The starting design is a nanobody (VHH) set against a DUF1311 domain-containing protein from Aristophania vespae. Every structure and outcome here is computed, and none rests on a binding measurement.

Target sequence, possibly one domain of the protein: MLKLVKTIFGSAALIYCVSAHAKPFTNEDAIKEAKTYEFYCGDTHTKSECAEAQENFIQDYQNAYAGDYASVTRVADTLWEYRDRSDIVPAMIEACSWQYVVMSYDLKKLPKKDGENMIKICAPAMGKGTKSGLKFSPTRNRLIHARALDIVNIIGAHTVDAVDSDSDE

Starting design: QVQLVETGGGLVQPGGSLKLSCAASGSIERMAQVGWYRQAPGKQRELVATMLVGGLTYSEDSVKGRFTISRDNAKNTVYLQMNSLKPEDTAVYYCNAFDLENFSGEYWGQGTQVTVSS

Computed backbone of the complex, before any changes:
Amino acid sequence: MLKLVKTIFGSAALIYCVSAHAKPFTNEDAIKEAKTYEFYCGDTHTKSECAEAQENFIQDYQNAYAGDYASVTRVADTLWEYRDRSDIVPAMIEACSWQYVVMSYDLKKLPKKDGENMIKICAPAMGKGTKSGLKFSPTRNRLIHARALDIVNIIGAHTVDAVDSDSDE
Amino acid sequence: QVQLVETGGGLVQPGGSLKLSCAASGSIERMAQVGWYRQAPGKQRELVATMLVGGLTYSEDSVKGRFTISRDNAKNTVYLQMNSLKPEDTAVYYCNAFDLENFSGEYWGQGTQVTVSS
């Protein structure tokens, strides 16, 4: 507890983190948060593909916060694929933060895609390429870690319920 | 909780080489990021090199080309090969891992002293 509180207090949460009466994070909060992401569809996706991706994302986002591994993977992939070009660095940091959460799952064998996605999603998020190589950003790294930890703490609090995609309510 | 223990530090002459080892008490295969930091007397701790799962590495400009981070998942060990050592590399070197299992985030070793002097 002391180490966790110190870590959270000393990192991204210095200004906000210790709210004495913060409300539990709920499915309604997950839905609201999912709707705030600006999806870039550009010239690589049709209008129909982009609209479907946004619609599916709301459900995946809820299930990801409920702890579903496949949904966490899809959230990271979708945030990366449709990352907001007008605010690209925060978008990359968010996608990479979710990809770090993918790595928290204790699977018997590391899926090849999870390792590949760490490189694809997180390399550009952590730093900026130059002619002499990738320049690492300690600030971006710290932000990614803090956000990923925040996500897993929400998952661990068990305050978001899974939404059954087959129930078609 | 994962424990990290560094070994391989010591006294070496300028131009020499050392290989640091960081033994983990648990699996490192799924750890999203492992790395080496250093802290010289009176200075802040700084990144030396880090590696993402999947093999991509980053190195600080001052050590690029001289230091190489690597890992052996079967032995749960992270390495730092340090070549062409300079007096400016004198510091305590810390192994670091970032892993979200058990909600801890960062794990740090106790450090190993590297001293480069004639």

Numbering runs sequentially along each chain, not by an antibody scheme, and substitutions always refer to the binder.

All three binding loops meet a largely helical surface. In CDR1, Arg30 forms a salt bridge with target Asp114, and Gln33 hydrogen-bonds to target Tyr100, Asn141 and His145. CDR2 covers a nonpolar stretch that includes target Met118, Ala123 and Met126, while framework Leu47 touches target Phe136. CDR3 spreads from target Tyr100 and Asp106 across to target Leu149 and Val152.

## Trial 1: position 105

Problem: What is the predicted binding verdict on p.Gly105Ala?

Solution: Unfavorable, with weaker binding predicted. In CDR3, glycine only grazes target Leu149. Alanine rests against it, but binder Leu100 loses touch with target Val101. The added methyl may disturb a loop shape that glycine allows. The starting design remains the running best.

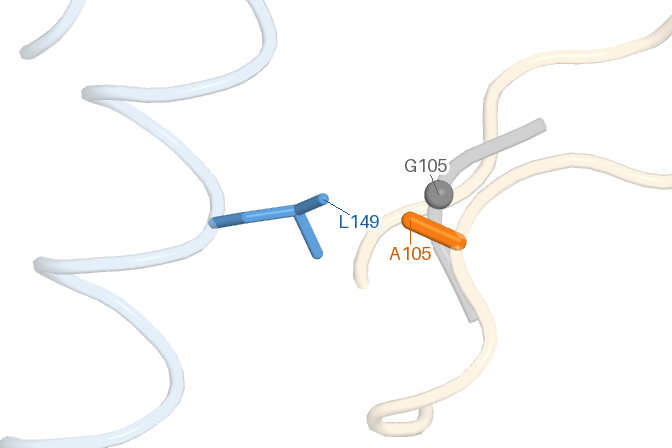
The p.Gly105Ala site beside target Leu149, with the old residue gray, the new one orange and target residues blue. Each close-up shows one of several predicted models, with close polar atoms joined by dashes; the description keeps to bonds found in a majority of the models.

## Trial 2: position 58

Problem: Is the p.Tyr58Trp version predicted to be a better binder than the running best?

Solution: Yes, it is predicted to bind better. The CDR2 tyrosine hydrogen-bonds to the backbone of target Ala123 and touches target Met126, Leu134 and Phe136. Tryptophan gives up that bond and Leu134, lying against Ala123, Met126 and Phe136. Its broader ring may cover this nonpolar patch well enough to compensate. The substitution is carried forward.

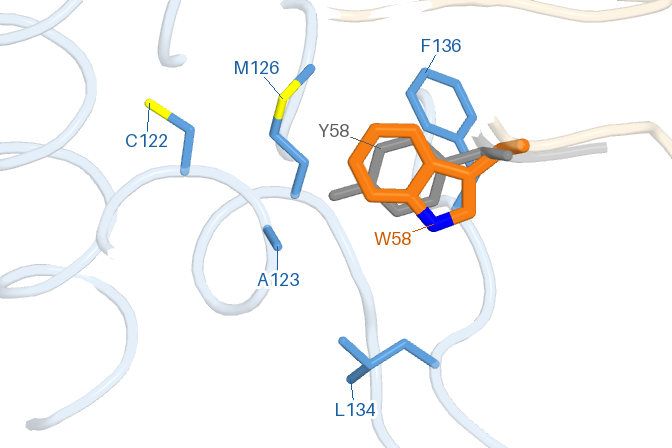
The p.Tyr58Trp site with target Ala123, Met126, Leu134 and Phe136.

## Trial 3: position 101

Problem: Would you expect p.Glu101Arg to loosen the binder's hold?

Solution: No, the predicted hold tightens. The CDR3 glutamate puts a negative charge beside target Asp106, also negative. Arginine forms a salt bridge there and touches target Ser104. Turning repulsion into attraction is the likely cause, though binder Arg30 also gains contacts with target Val102, Met103 and Asp114. Arg101 joins Trp58 in the running best.

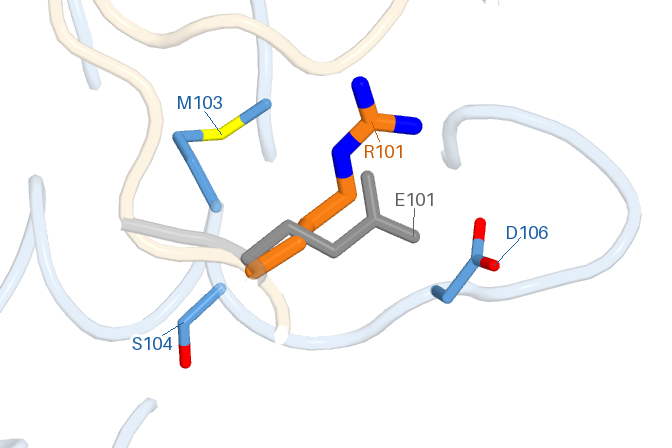
The p.Glu101Arg site with target Met103, Ser104 and Asp106.

## Trial 4: position 105

Problem: What does p.Gly105Phe do to the predicted strength of the complex?

Solution: It weakens it. Like alanine, phenylalanine makes fuller contact with target Leu149 than glycine, so the contacts do not explain the loss. With both a small and a large side chain faring worse, CDR3 may depend on glycine's backbone freedom. Gly105 stays.

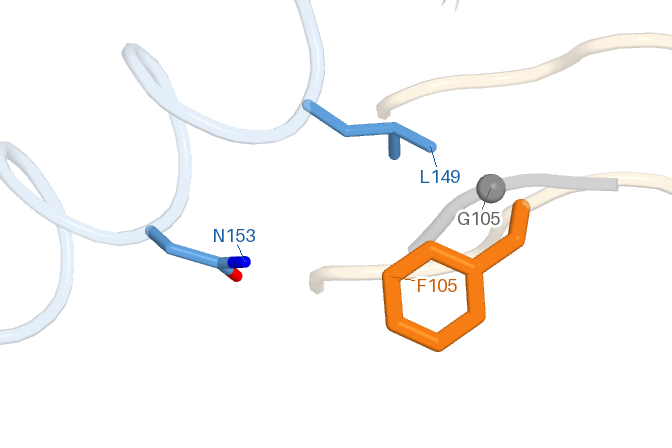
The p.Gly105Phe site with target Leu149 and Asn153.

## Trial 5: position 98

Problem: What is the computed verdict on p.Phe98Gly?

Solution: Strongly unfavorable, with much weaker binding predicted. The CDR3 phenylalanine sits against the rings of target Tyr100 and His145, whereas glycine keeps no lasting contact. Removing the ring probably leaves a gap, and new CDR1 contacts with target Tyr100, Leu110 and Met118 do not make up for it. Phe98 stays.

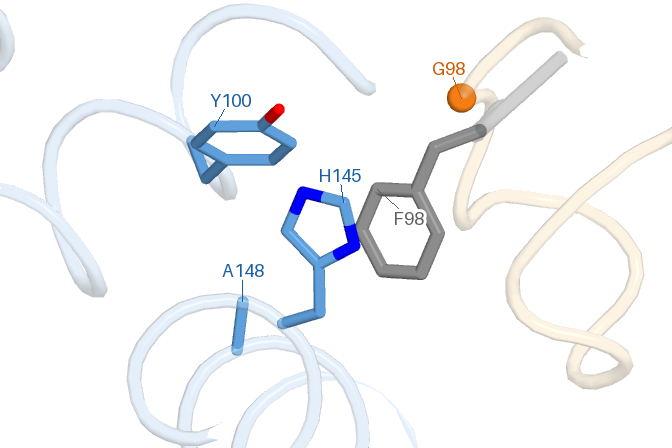
The p.Phe98Gly site with target Tyr100, His145 and Ala148.

## Trial 6: position 56

Problem: Does the p.Leu56Phe version outdo the running best in predicted binding?

Solution: No, they are on par. Either side chain at this CDR2 position meets target Ile119 and Ala123, so the ring finds no new partner. Nearby, binder Leu52 gains target Cys122 while binder Trp58 loses target Met126. Leu56 is kept.

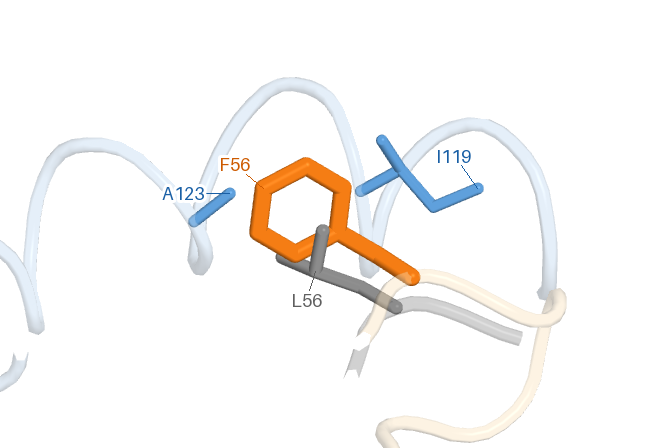
The p.Leu56Phe site with target Ile119 and Ala123.

## Trial 7: position 102

Problem: Would you expect p.Asn102Gly to loosen the binder's grip?

Solution: No, the predicted grip is about the same. Neither asparagine nor glycine at this CDR3 position makes lasting contact with the target, so there is probably little to lose. Asn102 is kept.

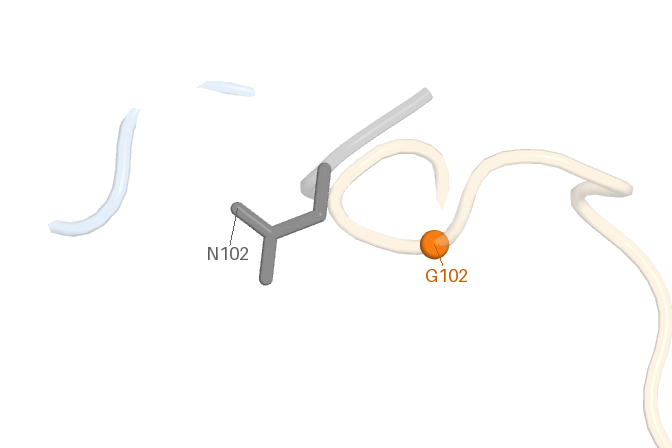
The p.Asn102Gly site, with the old binder laid onto the new pose and no target residue near enough to draw.

## Trial 8: position 32

Problem: How does p.Ala32Gln affect the modelled strength of the complex?

Solution: It does nothing notable. In CDR1, glutamine keeps alanine's contacts with target Tyr100 and Met103 and adds a hydrogen bond to the Tyr100 backbone. Meanwhile, binder Arg30 loses its bond to the backbone of target Val102 and its packing against target Met103 and Tyr105, gaining target Leu110. The changes may roughly cancel. Ala32 stays.

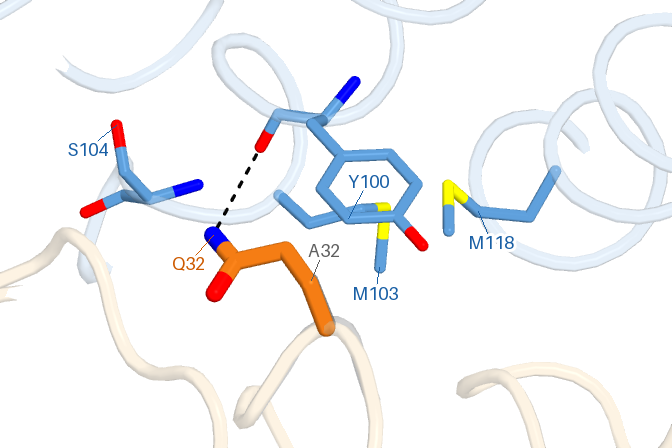
The p.Ala32Gln site with target Tyr100, Met103, Ser104 and Met118.

## Trial 9: position 32

Problem: What is the predicted binding verdict on p.Ala32Phe?

Solution: Strongly unfavorable, with much weaker binding expected. Phenylalanine touches the same target residues as alanine, Tyr100 and Met103. Binder Glu29 loses target Leu110, and binder Arg30 shifts from target Val102 and Met103 toward Leu107 and Leu110. Glutamine caused a similar Arg30 shift without a net cost, so the problem may be a rigid ring crowding a space that a flexible chain can fit. Ala32 stays.

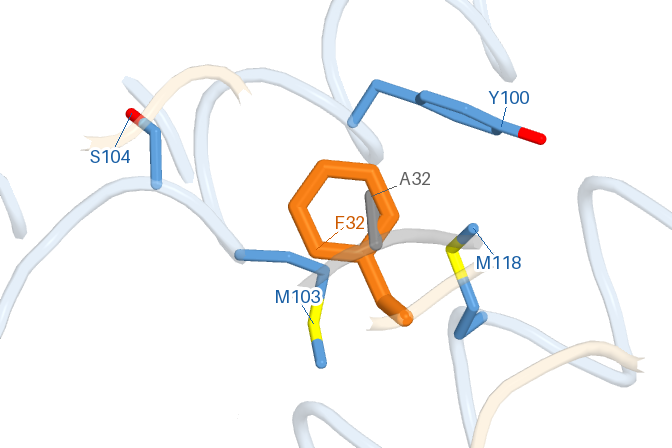
The p.Ala32Phe site with target Tyr100, Met103, Ser104 and Met118.

## Trial 10: position 52

Problem: Is the p.Leu52Trp version expected to bind better than the running best?

Solution: No, it is predicted to be a poorer binder. The CDR2 leucine touches target Met126. Tryptophan keeps that, reaches target Phe136 and Tyr100, and hydrogen-bonds to the latter. However, binder Thr50 loses target Phe136, binder Trp58 loses target Met126, and the salt bridge from framework Asp61 to target Lys135 disappears. The large ring seems to gain contacts at its neighbors' expense. Leu52 stays.

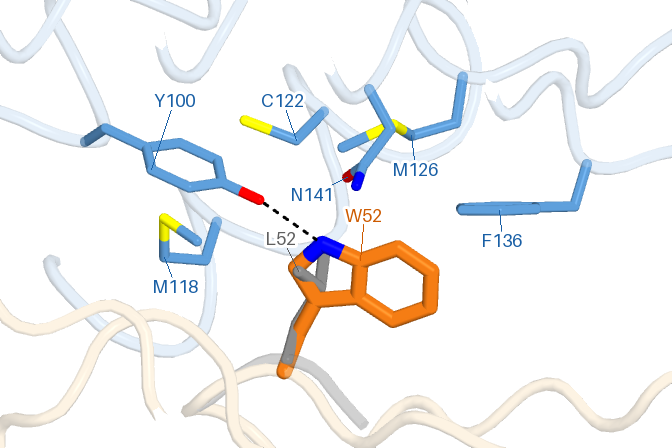
The p.Leu52Trp site with target Tyr100, Met126 and Phe136.

## Trial 11: position 100

Problem: Would you expect p.Leu100Trp to loosen the binder's hold?

Solution: Yes, the predicted hold loosens greatly. The CDR3 leucine nestles among target Tyr100, Ser104, Ala148, Leu149 and Val152. Tryptophan keeps only Ser104, which binder Arg101 no longer touches. The ring is probably too large for this mostly nonpolar pocket and leaves it unfilled. Leu100 stays.

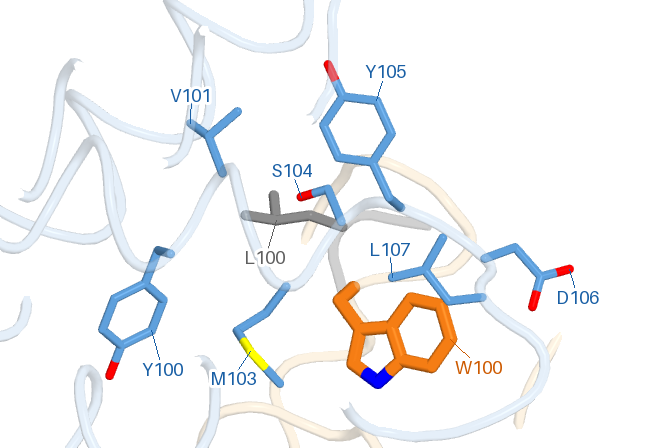
The p.Leu100Trp site with target Tyr100, Val101, Ser104 and Asp106.

## Trial 12: position 104

Problem: What does p.Ser104Thr do to the computed strength of the complex?

Solution: Nothing notable. In CDR3, both serine and threonine merely brush target Leu149, so the extra methyl apparently has little to rest against. The binder keeps Ser104.

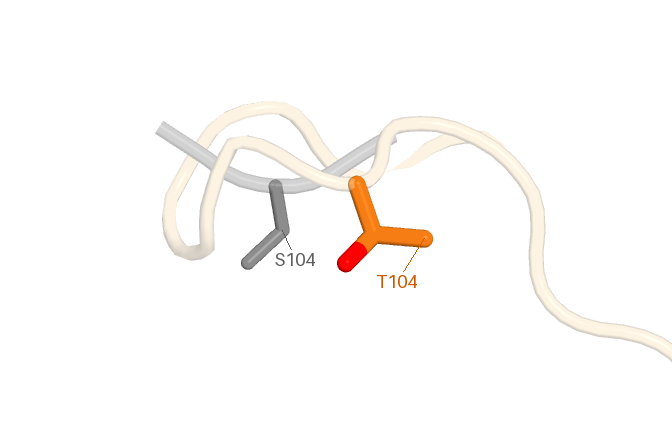
The p.Ser104Thr site, with no target residue near enough to draw.

## Trial 13: position 104

Problem: What is the computed verdict on p.Ser104Asp?

Solution: Indifferent, with no real change in predicted binding. Aspartate skims target Leu149 just as serine does, and elsewhere binder Leu52 gains target Ile119. Tolerance of a new charge suggests that this position is largely exposed to solvent. Serine stays.

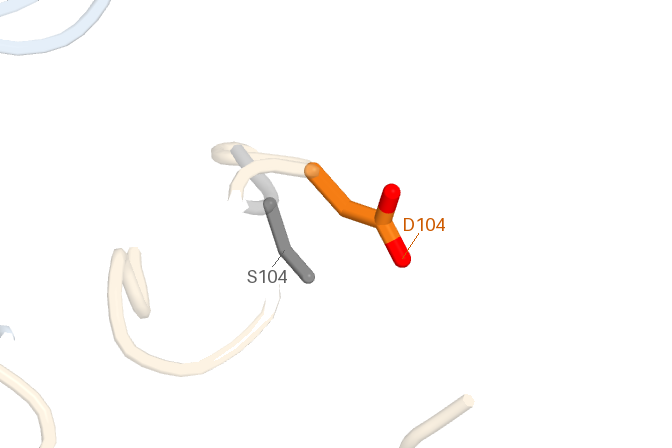
The p.Ser104Asp site, with no target residue close enough to show.

## Trial 14: position 56

Problem: Is the p.Leu56Val version predicted to bind better than the running best?

Solution: No, they are on par. Valine keeps leucine's contacts with target Ile119 and Ala123, and binder Leu52 gains target Cys122. Since valine, leucine and phenylalanine fare alike, this site seems to accept nonpolar side chains of varied size. Leu56 stays.

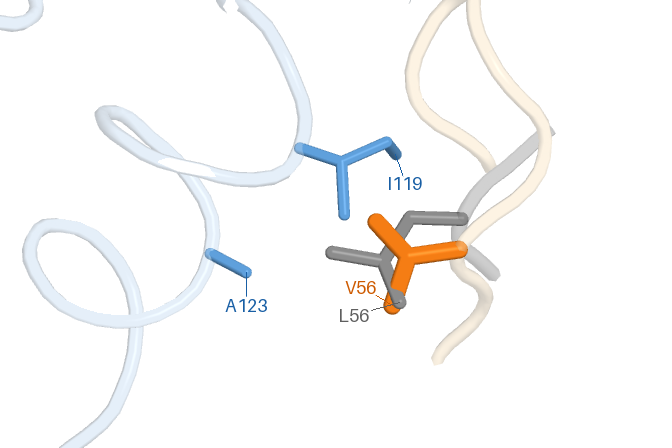
The p.Leu56Val site with target Ile119 and Ala123.

## Trial 15: position 58

Problem: Would you expect p.Trp58Tyr to loosen the binder's grip?

Solution: No, the predicted grip is essentially unchanged. Tyrosine keeps target Met126 and Phe136 and trades target Ala123 for Leu134, without its original hydrogen bond. This reverses trial 2, now with binder Arg101 present, yet brings no matching loss, and the contacts do not explain why. Tryptophan's advantage is therefore uncertain and may depend on the rest of the design. Trp58 is kept.

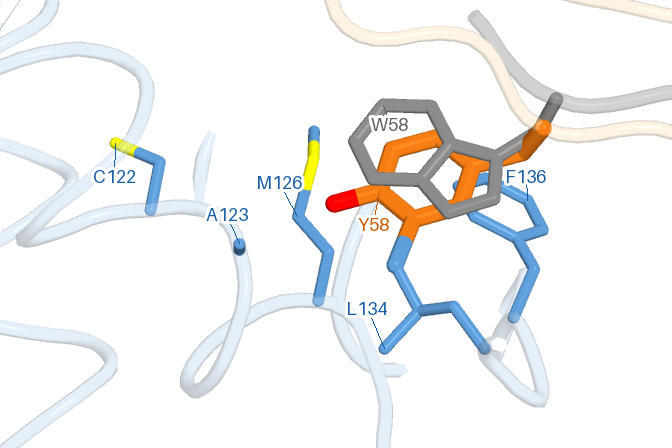
The p.Trp58Tyr site with target Ala123, Met126, Leu134 and Phe136.

## Trial 16: position 52

Problem: What does p.Leu52Ile do to the predicted strength of the complex?

Solution: It strengthens it. Isoleucine keeps leucine's contact with target Met126 and adds target Met118, although binder Arg30 loses target Met103. Isoleucine has the same size as leucine but branches nearer the backbone, which may let it reach both methionines without the crowding suspected for tryptophan. Ile52 is carried forward.

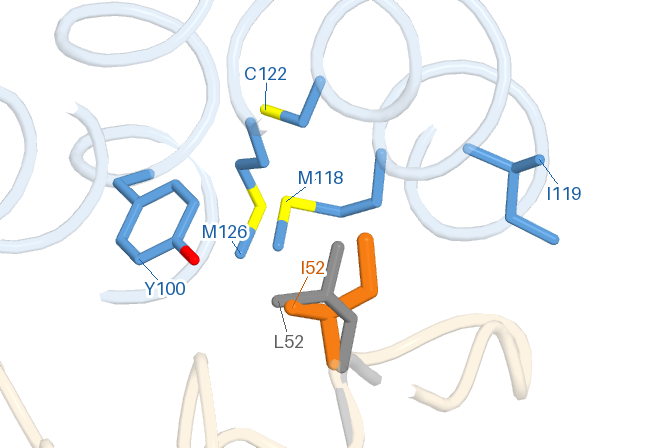
The p.Leu52Ile site with target Met118, Ile119, Cys122 and Met126.

## Trial 17: position 54

Problem: What is the predicted binding verdict on p.Gly54Trp?

Solution: Strongly unfavorable, with much weaker binding predicted. The CDR2 glycine lies lightly against target Gly115 and Ile119, while tryptophan presses on target Leu110 and Gly115. Binder Glu29 loses Leu110, and binder Arg30 loses both its backbone bond to target Val102 and its salt bridge with target Asp114. The ring probably intrudes on space that CDR1 needs. Gly54 stays.

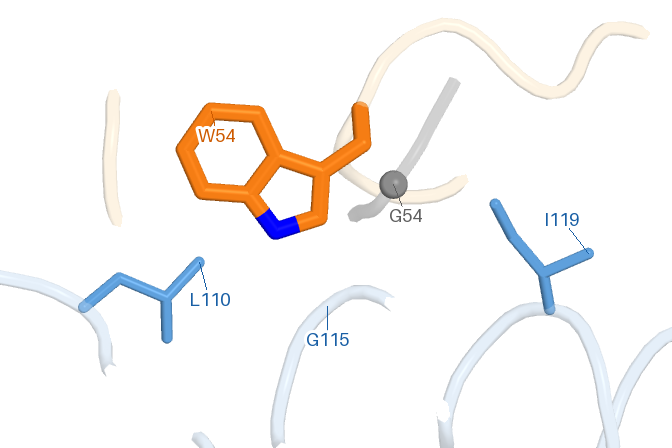
The p.Gly54Trp site with target Leu110, Gly115 and Ile119.

## The resulting design

The overall best carries p.Leu52Ile + p.Tyr58Trp + p.Glu101Arg. It is predicted to bind far better than the starting design, and its interface is modelled with confidence.

Final design: QVQLVETGGGLVQPGGSLKLSCAASGSIERMAQVGWYRQAPGKQRELVATMIVGGLTWSEDSVKGRFTISRDNAKNTVYLQMNSLKPEDTAVYYCNAFDLRNFSGEYWGQGTQVTVSS

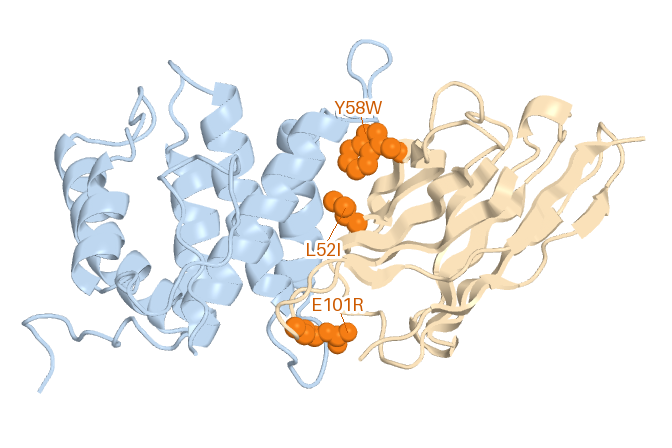
The whole final complex, with the target pale blue, the binder pale orange and side chains that differ from the start as orange spheres.

## What this target wants

The predictions favor a well-fitted nonpolar core in CDR3: an aromatic ring at binder position 98 against target Tyr100 and His145, and a leucine-sized side chain at 100 in the pocket by target Ala148, Leu149 and Val152. At binder position 101, they favor a positive charge facing target Asp106.

In CDR2, they favor isoleucine at 52 against target Met118 and Met126, and an aromatic at 58 against target Met126 and Phe136, with tryptophan's lead over tyrosine uncertain. Binder Arg30 and Gln33 supply polar contacts in CDR1, though neither was varied. Binder positions 56, 102 and 104 tolerate the substitutions tried.

The predictions argue against bulky rings at binder positions 32, 52, 54 and 100, against stripping the side chain from 98, and against replacing glycine at 105. Extra contact made by one side chain can come at a greater cost to its neighbors.